The target was a DUF4376 domain-containing protein from Megamonas, and the sequence used may represent one domain of it. The site lay in the N-terminal part of that sequence, where strands, loops and a helical stretch presented a mixture of nonpolar, polar and charged side chains.

Target sequence: MLQKEYLIKFNQDGSRENTYANLVHYNVKIDENNIETITNIVDNFDYQKCLDEGYEWVSNDDYQKLIGNYDGQEYIKTKNGFIPKPPYEPTLEELKKNKIKQAGELFAQKRDAIRWIKVDDVNIYGFDCSSEDITNFTAAYIGLTNNLTKNNTIFYKVWLTKDTKGIVSLNIDQMTTVYNTVRNSQFENYTWYEDIKNKINNCNTKEELQSIIIE

The starting design was a helical minibinder of 64 residues: SRRLTRKEARRAKLRRYLRGALKRLGVEVPDDATIPELKAELRKALGKDRADSIISFLEEIAAQ

Structure prediction before any mutation:
Amino acid sequence: MLQKEYLIKFNQDGSRENTYANLVHYNVKIDENNIETITNIVDNFDYQKCLDEGYEWVSNDDYQKLIGNYDGQEYIKTKNGFIPKPPYEPTLEELKKNKIKQAGELFAQKRDAIRWIKVDDVNIYGFDCSSEDITNFTAAYIGLTNNLTKNNTIFYKVWLTKDTKGIVSLNIDQMTTVYNTVRNSQFENYTWYEDIKNKINNCNTKEELQSIIIE
Amino acid sequence: SRRLTRKEARRAKLRRYLRGALKRLGVEVPDDATIPELKAELRKALGKDRADSIISFLEEIAAQ
């Protein structure tokens, strides 16, 4: 087994800082005396300079330990040899960042979600609520409130079912119900988002943070 | 004029690295050999343990 398969510099924490490899940066050959000799593949590669800078020769067997192929556990180098790599433990601040990101994704989904709104005693329609849809609805509603439409109604495209859209006639009372419902739901969603961010930021322990549910 | 994506650039590097290593081992491979085929040839030439180590290394540097 080649002893000079890898040439590795380790960080003070035992992780690999930089690695050069046989068959990539240099070539290892065994001479007539069973001595491993080095020739360059990469121009200007200087293994002795690497050794002077603290690089170490690593066999394939030891490299397998470092990358976790020996027993399924990664190892780090210490002054006392290879020890199992400690499990990563995220900080409270990292966990907060991640939970705020989850909350922001849910906020965006709720913001843009179709609202199913009972516009009178019998009719429930789905209303698209993207930014463009809000603009279109607001323009239609302004037109109704300013008496710019015949018979004080407007034709508007809605979801009739989860899979089908259609055009319906809406009067000002129905459109007012839609406007108020959408506006109130957007305000509630915005309030929820600000409150959840404050709760997350105010946590002092991982246990407090874990108790906050994003839904 | 057309730029490679990050993924395409990484695959191109990995392909070059694998072909270079096989060439240094004296293994001839078709010009159109796929990355899985190149890895298989490397495992045949070096044995599974040495090949998997250097493949892991080459994937690491190709991602840089």

Helix 3 of the binder supplied most of the starting contacts, while helices 1 and 2 met the target loop residue Leu23. Each candidate carried one mutation in the binder and was compared with the reference, meaning the best design up to that point. All structures and binding effects described here were computed, and experiments would be needed to confirm them.

## Candidate 1: Leu46→Phe

Leu46→Phe, in helix 2, scored far below the reference. The leucine had rested against target Leu23, whereas the phenylalanine variant could not be placed on the target with confidence. The larger, rigid ring may have been hard to accommodate, but there was no reliable model in which to check this. Leu46 was retained.

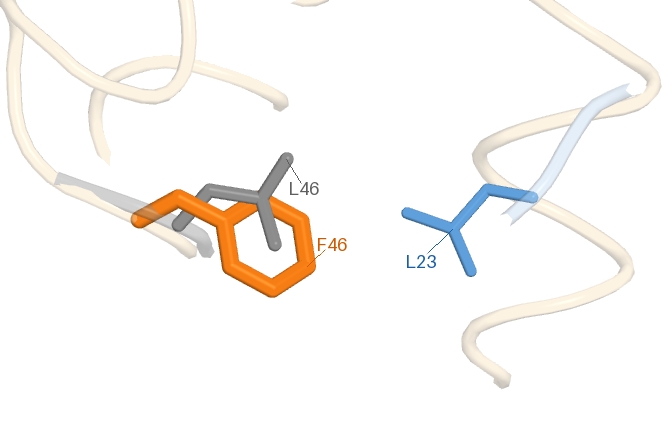
Leu46→Phe beside target Leu23, with the variant overlaid on the earlier pose, the old side chain in gray, the new one in orange and target residues in blue. Throughout, dashed lines are the polar contacts of just the one model drawn; the text counts only contacts that most of the models share.

## Candidate 2: Arg24→Asn

With Arg24→Asn in helix 1, the design scored above the reference. Arginine had formed a hydrogen bond to the backbone of target Leu23 and lain against both Leu23 and Ile41. Asparagine kept the hydrogen bond and the Ile41 contact but gave up the packing against Leu23. A short, neutral amide may have supplied that bond without the cost of holding a long, charged chain beside nonpolar residues. This candidate became the reference.

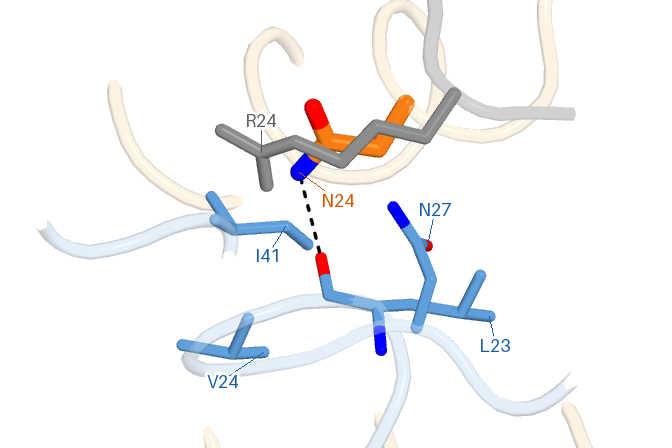
Arg24→Asn with target Leu23, Val24, Asn27 and Ile41.

## Candidate 3: Ile54→Leu

The helix 3 mutation Ile54→Leu scored above the Asn24 reference. The backbone at position 54 remained hydrogen-bonded to target Tyr6, while the side chain switched partners from target Val24 to Leu23. Leucine branches one carbon farther from the backbone than isoleucine and generally suits helices better, so either fit or helix stability could have contributed. The new reference carried Arg24→Asn/Ile54→Leu.

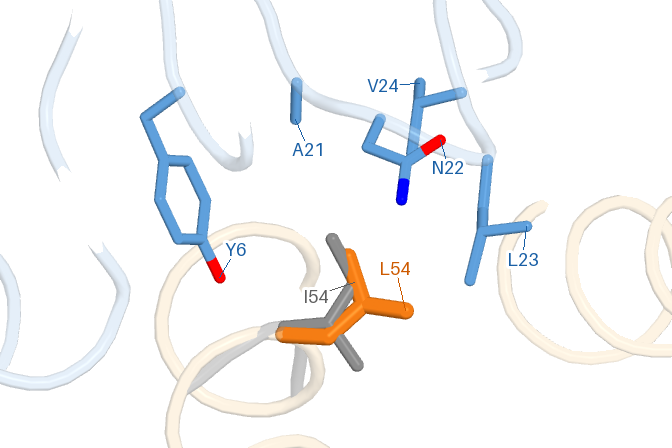
Ile54→Leu with target Tyr6, Ala21, Asn22, Leu23 and Val24.

## Candidate 4: Phe57→Val

Phe57→Val, one turn farther along helix 3, scored well below the reference. The phenyl ring had covered target Thr19, Ala21, Val24 and His25. Valine kept only Thr19 from this set and touched Tyr6 and Tyr63 instead, while binder Leu58 picked up a contact with Val24. These additions apparently could not replace a broad ring spanning the strand and its adjoining loop, and Phe57 stayed.

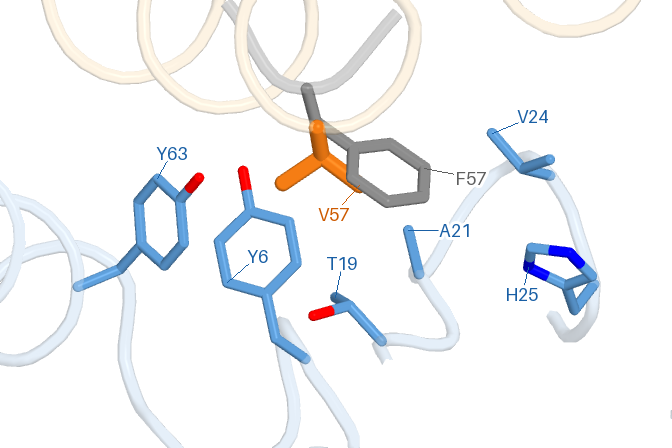
Phe57→Val with target Tyr6, Thr19, Ala21, Val24, His25 and Tyr63.

## Candidate 5: Arg50→Lys

The candidate with Arg50→Lys in helix 3 scored far below the reference. Arginine had formed a salt bridge with target Glu5 and leaned against Asn60. Lysine preserved the salt bridge but lost Asn60, and binder Phe57 gained a contact with target Tyr6. Positive charge alone was therefore insufficient, perhaps because arginine's longer reach and flat guanidinium group let it engage both partners at once. Arg50 was kept.

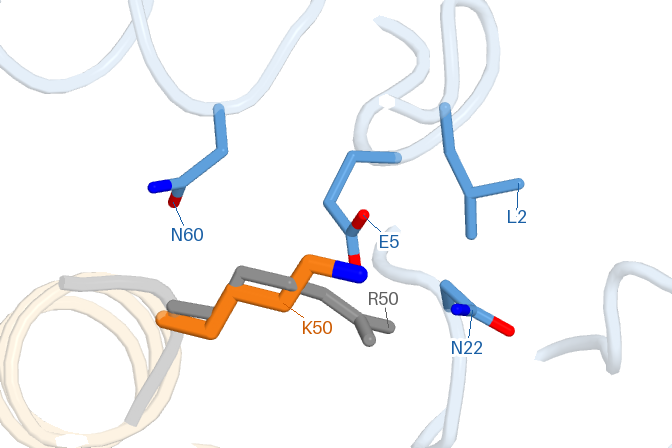
Arg50→Lys with target Leu2, Glu5, Asn22 and Asn60.

## Candidate 6: Arg50→Ala

Arg50→Ala scored below the reference. The Glu5 salt bridge and Asn60 contact disappeared, and the binder adopted a different pose. There, Ala50 hydrogen-bonded through its backbone to target Asn18 and His25 and sat against Asn18 and Tyr20. Because the binder had moved, the milder decline than with lysine did not show that alanine suited the original site. The mutation was discarded.

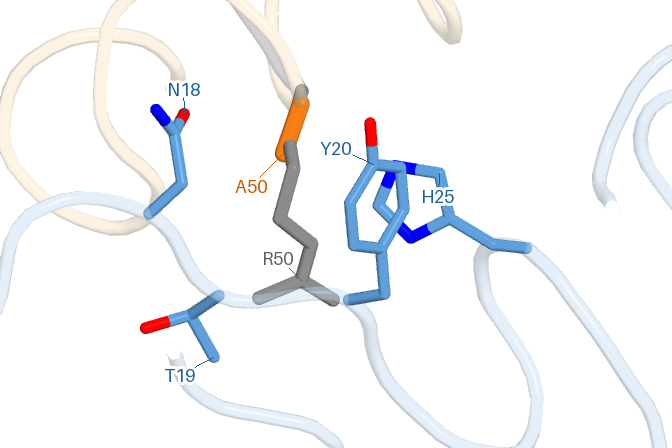
Arg50→Ala with target Asn18, Thr19, Tyr20 and His25, the old binder overlaid on the new pose.

## Candidate 7: Ser53→Val

Introducing Ser53→Val into helix 3 gave a design that scored far below the reference. Serine had hydrogen-bonded to target Asn60 and Gln64 and touched Tyr63. Valine, which has no hydroxyl, lost both bonds and simply pressed against Tyr6, Tyr63 and Gln64. Binder Arg50 also lost its contact with Asn60, and Leu54 its backbone bond to Tyr6. The branched, nonpolar side chain seemed to unsettle the surrounding polar network, and Ser53 remained.

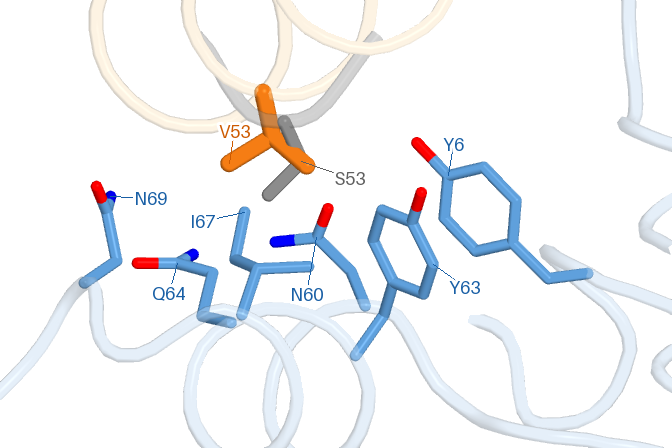
Ser53→Val with target Tyr6, Asn60, Tyr63, Gln64 and Ile67.

## Candidate 8: Leu54→Met

Leu54→Met scored below the reference. Methionine maintained the backbone bond to target Tyr6 and the contact with Leu23, and it also reached Val24. Elsewhere, binder Phe57 came against Tyr6. These contacts did not explain the decline, although ordering a more flexible side chain may have carried a cost. Leucine stayed in place.

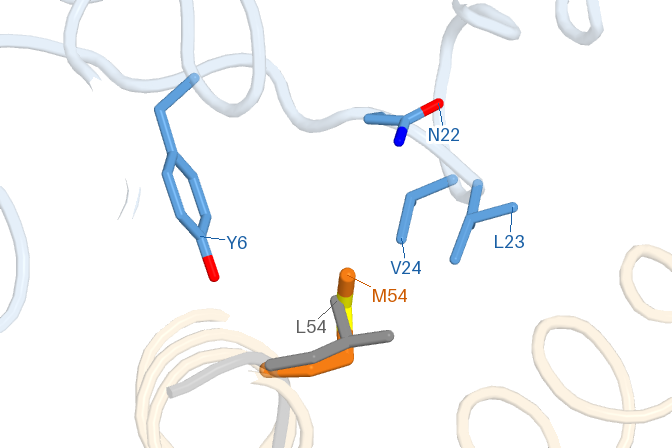
Leu54→Met with target Tyr6, Asn22, Leu23 and Val24.

## Candidate 9: Leu46→Ser

In helix 2, Leu46→Ser scored below the reference. Leucine's contact with target Leu23 was lost, and serine found no lasting partner on the target, although binder Phe57 again touched Tyr6. Serine was probably too small and polar to cover the nonpolar loop residue. Together with the phenylalanine result, this suggested a preference for a medium-sized aliphatic side chain, and Leu46 was kept.

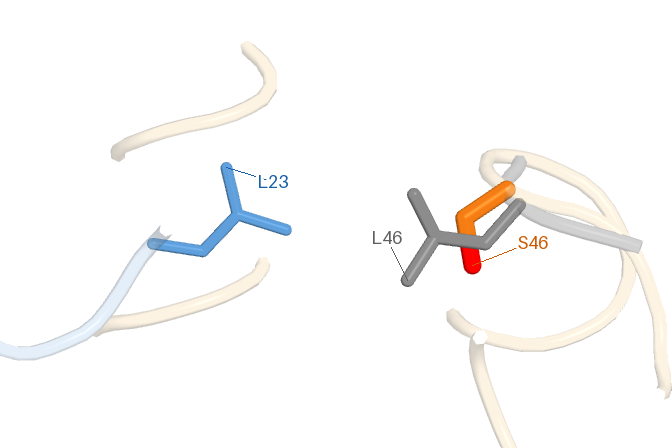
Leu46→Ser beside target Leu23.

## Candidate 10: Glu60→Ser

Glu60→Ser, near the end of helix 3, scored well below the reference. Glutamate had formed a salt bridge with Arg16 in a target loop. Serine, shorter and uncharged, made no persistent contact with the target. The size of the drop suggested that this charge pair helped secure the end of the helix, and the reference kept Glu60.

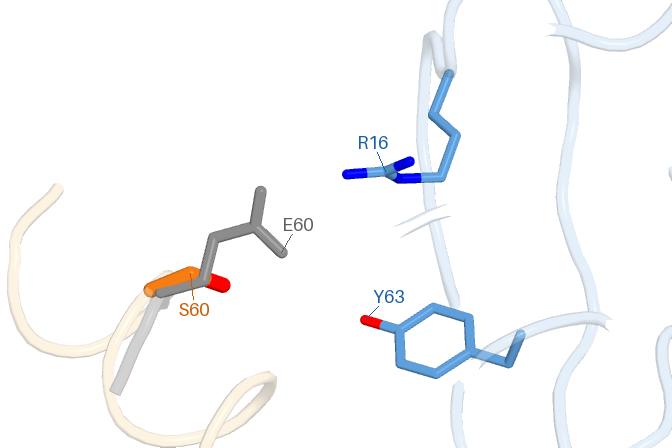
Glu60→Ser with target Arg16 and Tyr63.

## Candidate 11: Leu54→Tyr

With Leu54→Tyr, the candidate scored far below the reference. Tyrosine still touched target Leu23, added packing against Glu5, Tyr6 and Asn22, and formed hydrogen bonds to Glu5 and the backbone of Asn22. However, the backbone bond from position 54 to Tyr6 was gone. The bulky ring may have kept the helix from seating as before, outweighing its extra contacts. It was not carried forward.

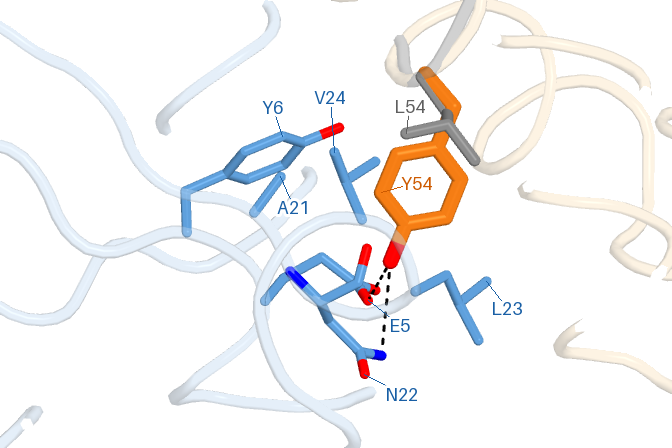
Leu54→Tyr with target Glu5, Tyr6, Ala21, Asn22, Leu23 and Val24.

## Candidate 12: Arg50→Leu

Arg50→Leu scored far below the reference. Where arginine had joined target Glu5 and Asn60, leucine offered neither charge nor side-chain hydrogen bonding, and the modelling did not settle on a trustworthy complex. A nonpolar group was presumably a poor match for these polar partners. The reference was unchanged.

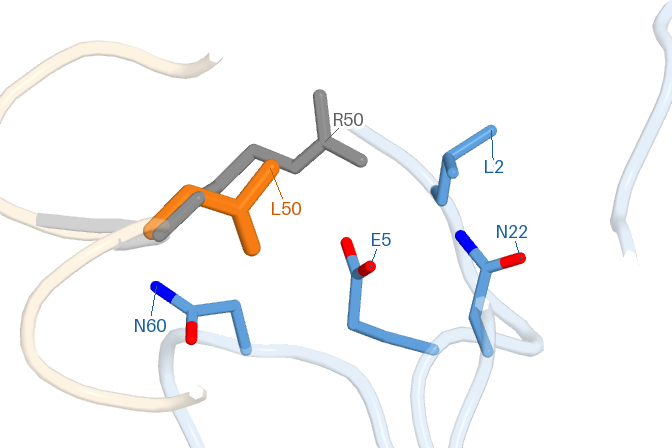
Arg50→Leu with target Leu2, Glu5, Asn22 and Asn60, the variant overlaid on the earlier pose.

## Candidate 13: Phe57→Met

The Phe57→Met candidate scored well below the reference. Methionine held on to target Thr19 and Ala21 but exchanged Val24 and His25 for Tyr6 and Tyr63, and binder Ser53 also came into contact with Tyr6. As with valine, a nonpolar replacement had lost the two loop residues. The shared pattern suggested that the shape of the aromatic ring mattered beyond its hydrophobicity, and Phe57 was retained.

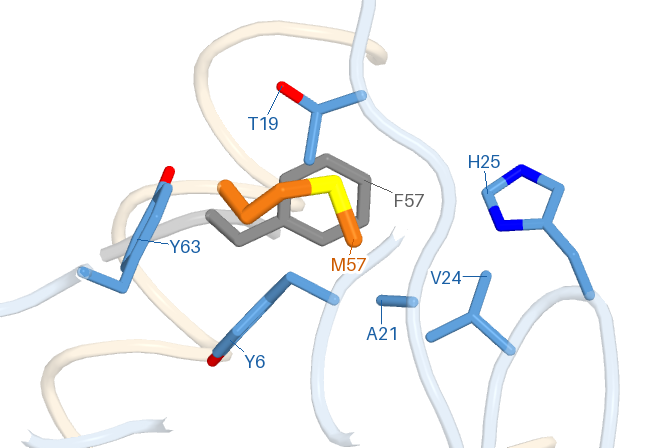
Phe57→Met with target Tyr6, Thr19, Ala21, Val24, His25 and Tyr63.

## Candidate 14: Arg50→Met

Arg50→Met scored far below the reference. The predicted placement of the binder was too uncertain to assign new contacts. Methionine is long and flexible like arginine but cannot form the salt bridge to target Glu5. Read alongside the lysine result, this implied that neither a long chain nor a charge alone reproduced arginine's engagement of Glu5 and Asn60. Arg50 stayed.

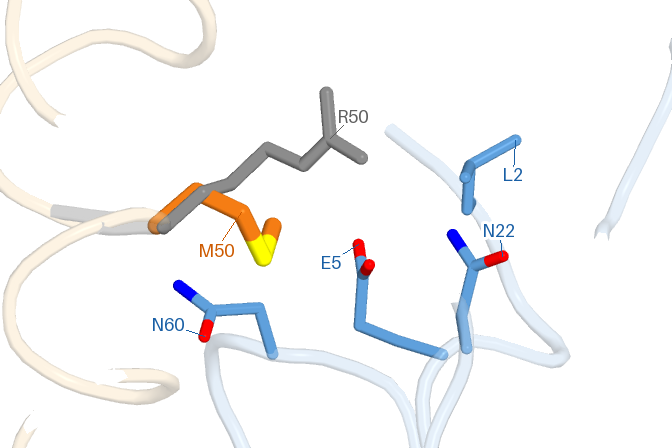
Arg50→Met with target Leu2, Glu5, Asn22 and Asn60, the variant overlaid on the earlier pose.

## Candidate 15: Glu60→Tyr

Glu60→Tyr yielded a design that scored well below the reference. The salt bridge to target Arg16 was lost, and although aromatic rings can stack against arginine, this one formed no stable contact with the target. Small and large neutral residues had thus fared similarly, pointing to negative charge as the likely requirement. Glu60 was kept.

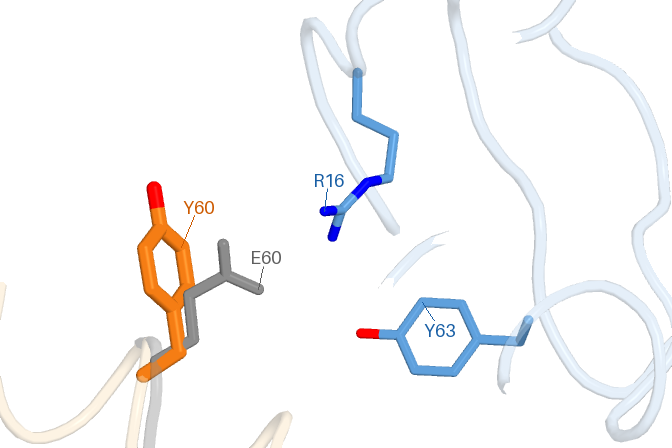
Glu60→Tyr with target Arg16 and Tyr63.

## Final design and target preferences

The best design overall was candidate 3, carrying Arg24→Asn/Ile54→Leu. It scored far above the starting design, and its interface was predicted with confidence.

Final sequence: SRRLTRKEARRAKLRRYLRGALKNLGVEVPDDATIPELKAELRKALGKDRADSLISFLEEIAAQ

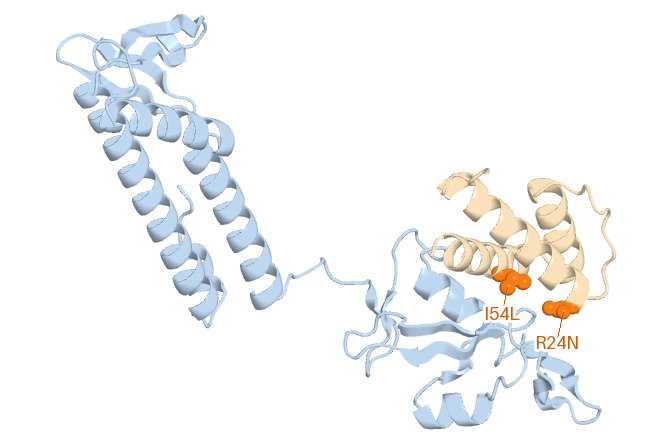
The final complex, with the target in pale blue, the binder in pale orange and the side chains changed by Arg24→Asn/Ile54→Leu as orange spheres.

The predictions favored a binder whose helix 3 combined precise polar contacts with nonpolar packing. On that helix, they favored arginine at position 50 for target Glu5 and Asn60, a small hydroxyl side chain at 53 for Asn60 and Gln64, and an acidic residue at 60 for Arg16. Phenylalanine was preferred at 57, spanning target Thr19, Ala21, Val24 and His25. Leucine did best at 54, meeting Leu23 while its backbone bonded to Tyr6.

Around target Leu23, the models also favored leucine at binder position 46 and a short, neutral amide at 24 that bonded to the loop backbone and touched Ile41. Binder Leu25 lay against the same Leu23, and the backbone of binder Asp49 bonded to target Gln64, but neither position was varied.

The predictions argued against removing either salt bridge, substituting lysine for Arg50, making position 53 nonpolar or giving up the ring at 57. They also disfavored aromatic bulk at 46 and 54, a small polar residue at 46 and a flexible methionine at 54. Extra contacts alone did not improve predicted binding, which appeared to depend more on matching the shape and chemistry of each side chain to its partners on the target.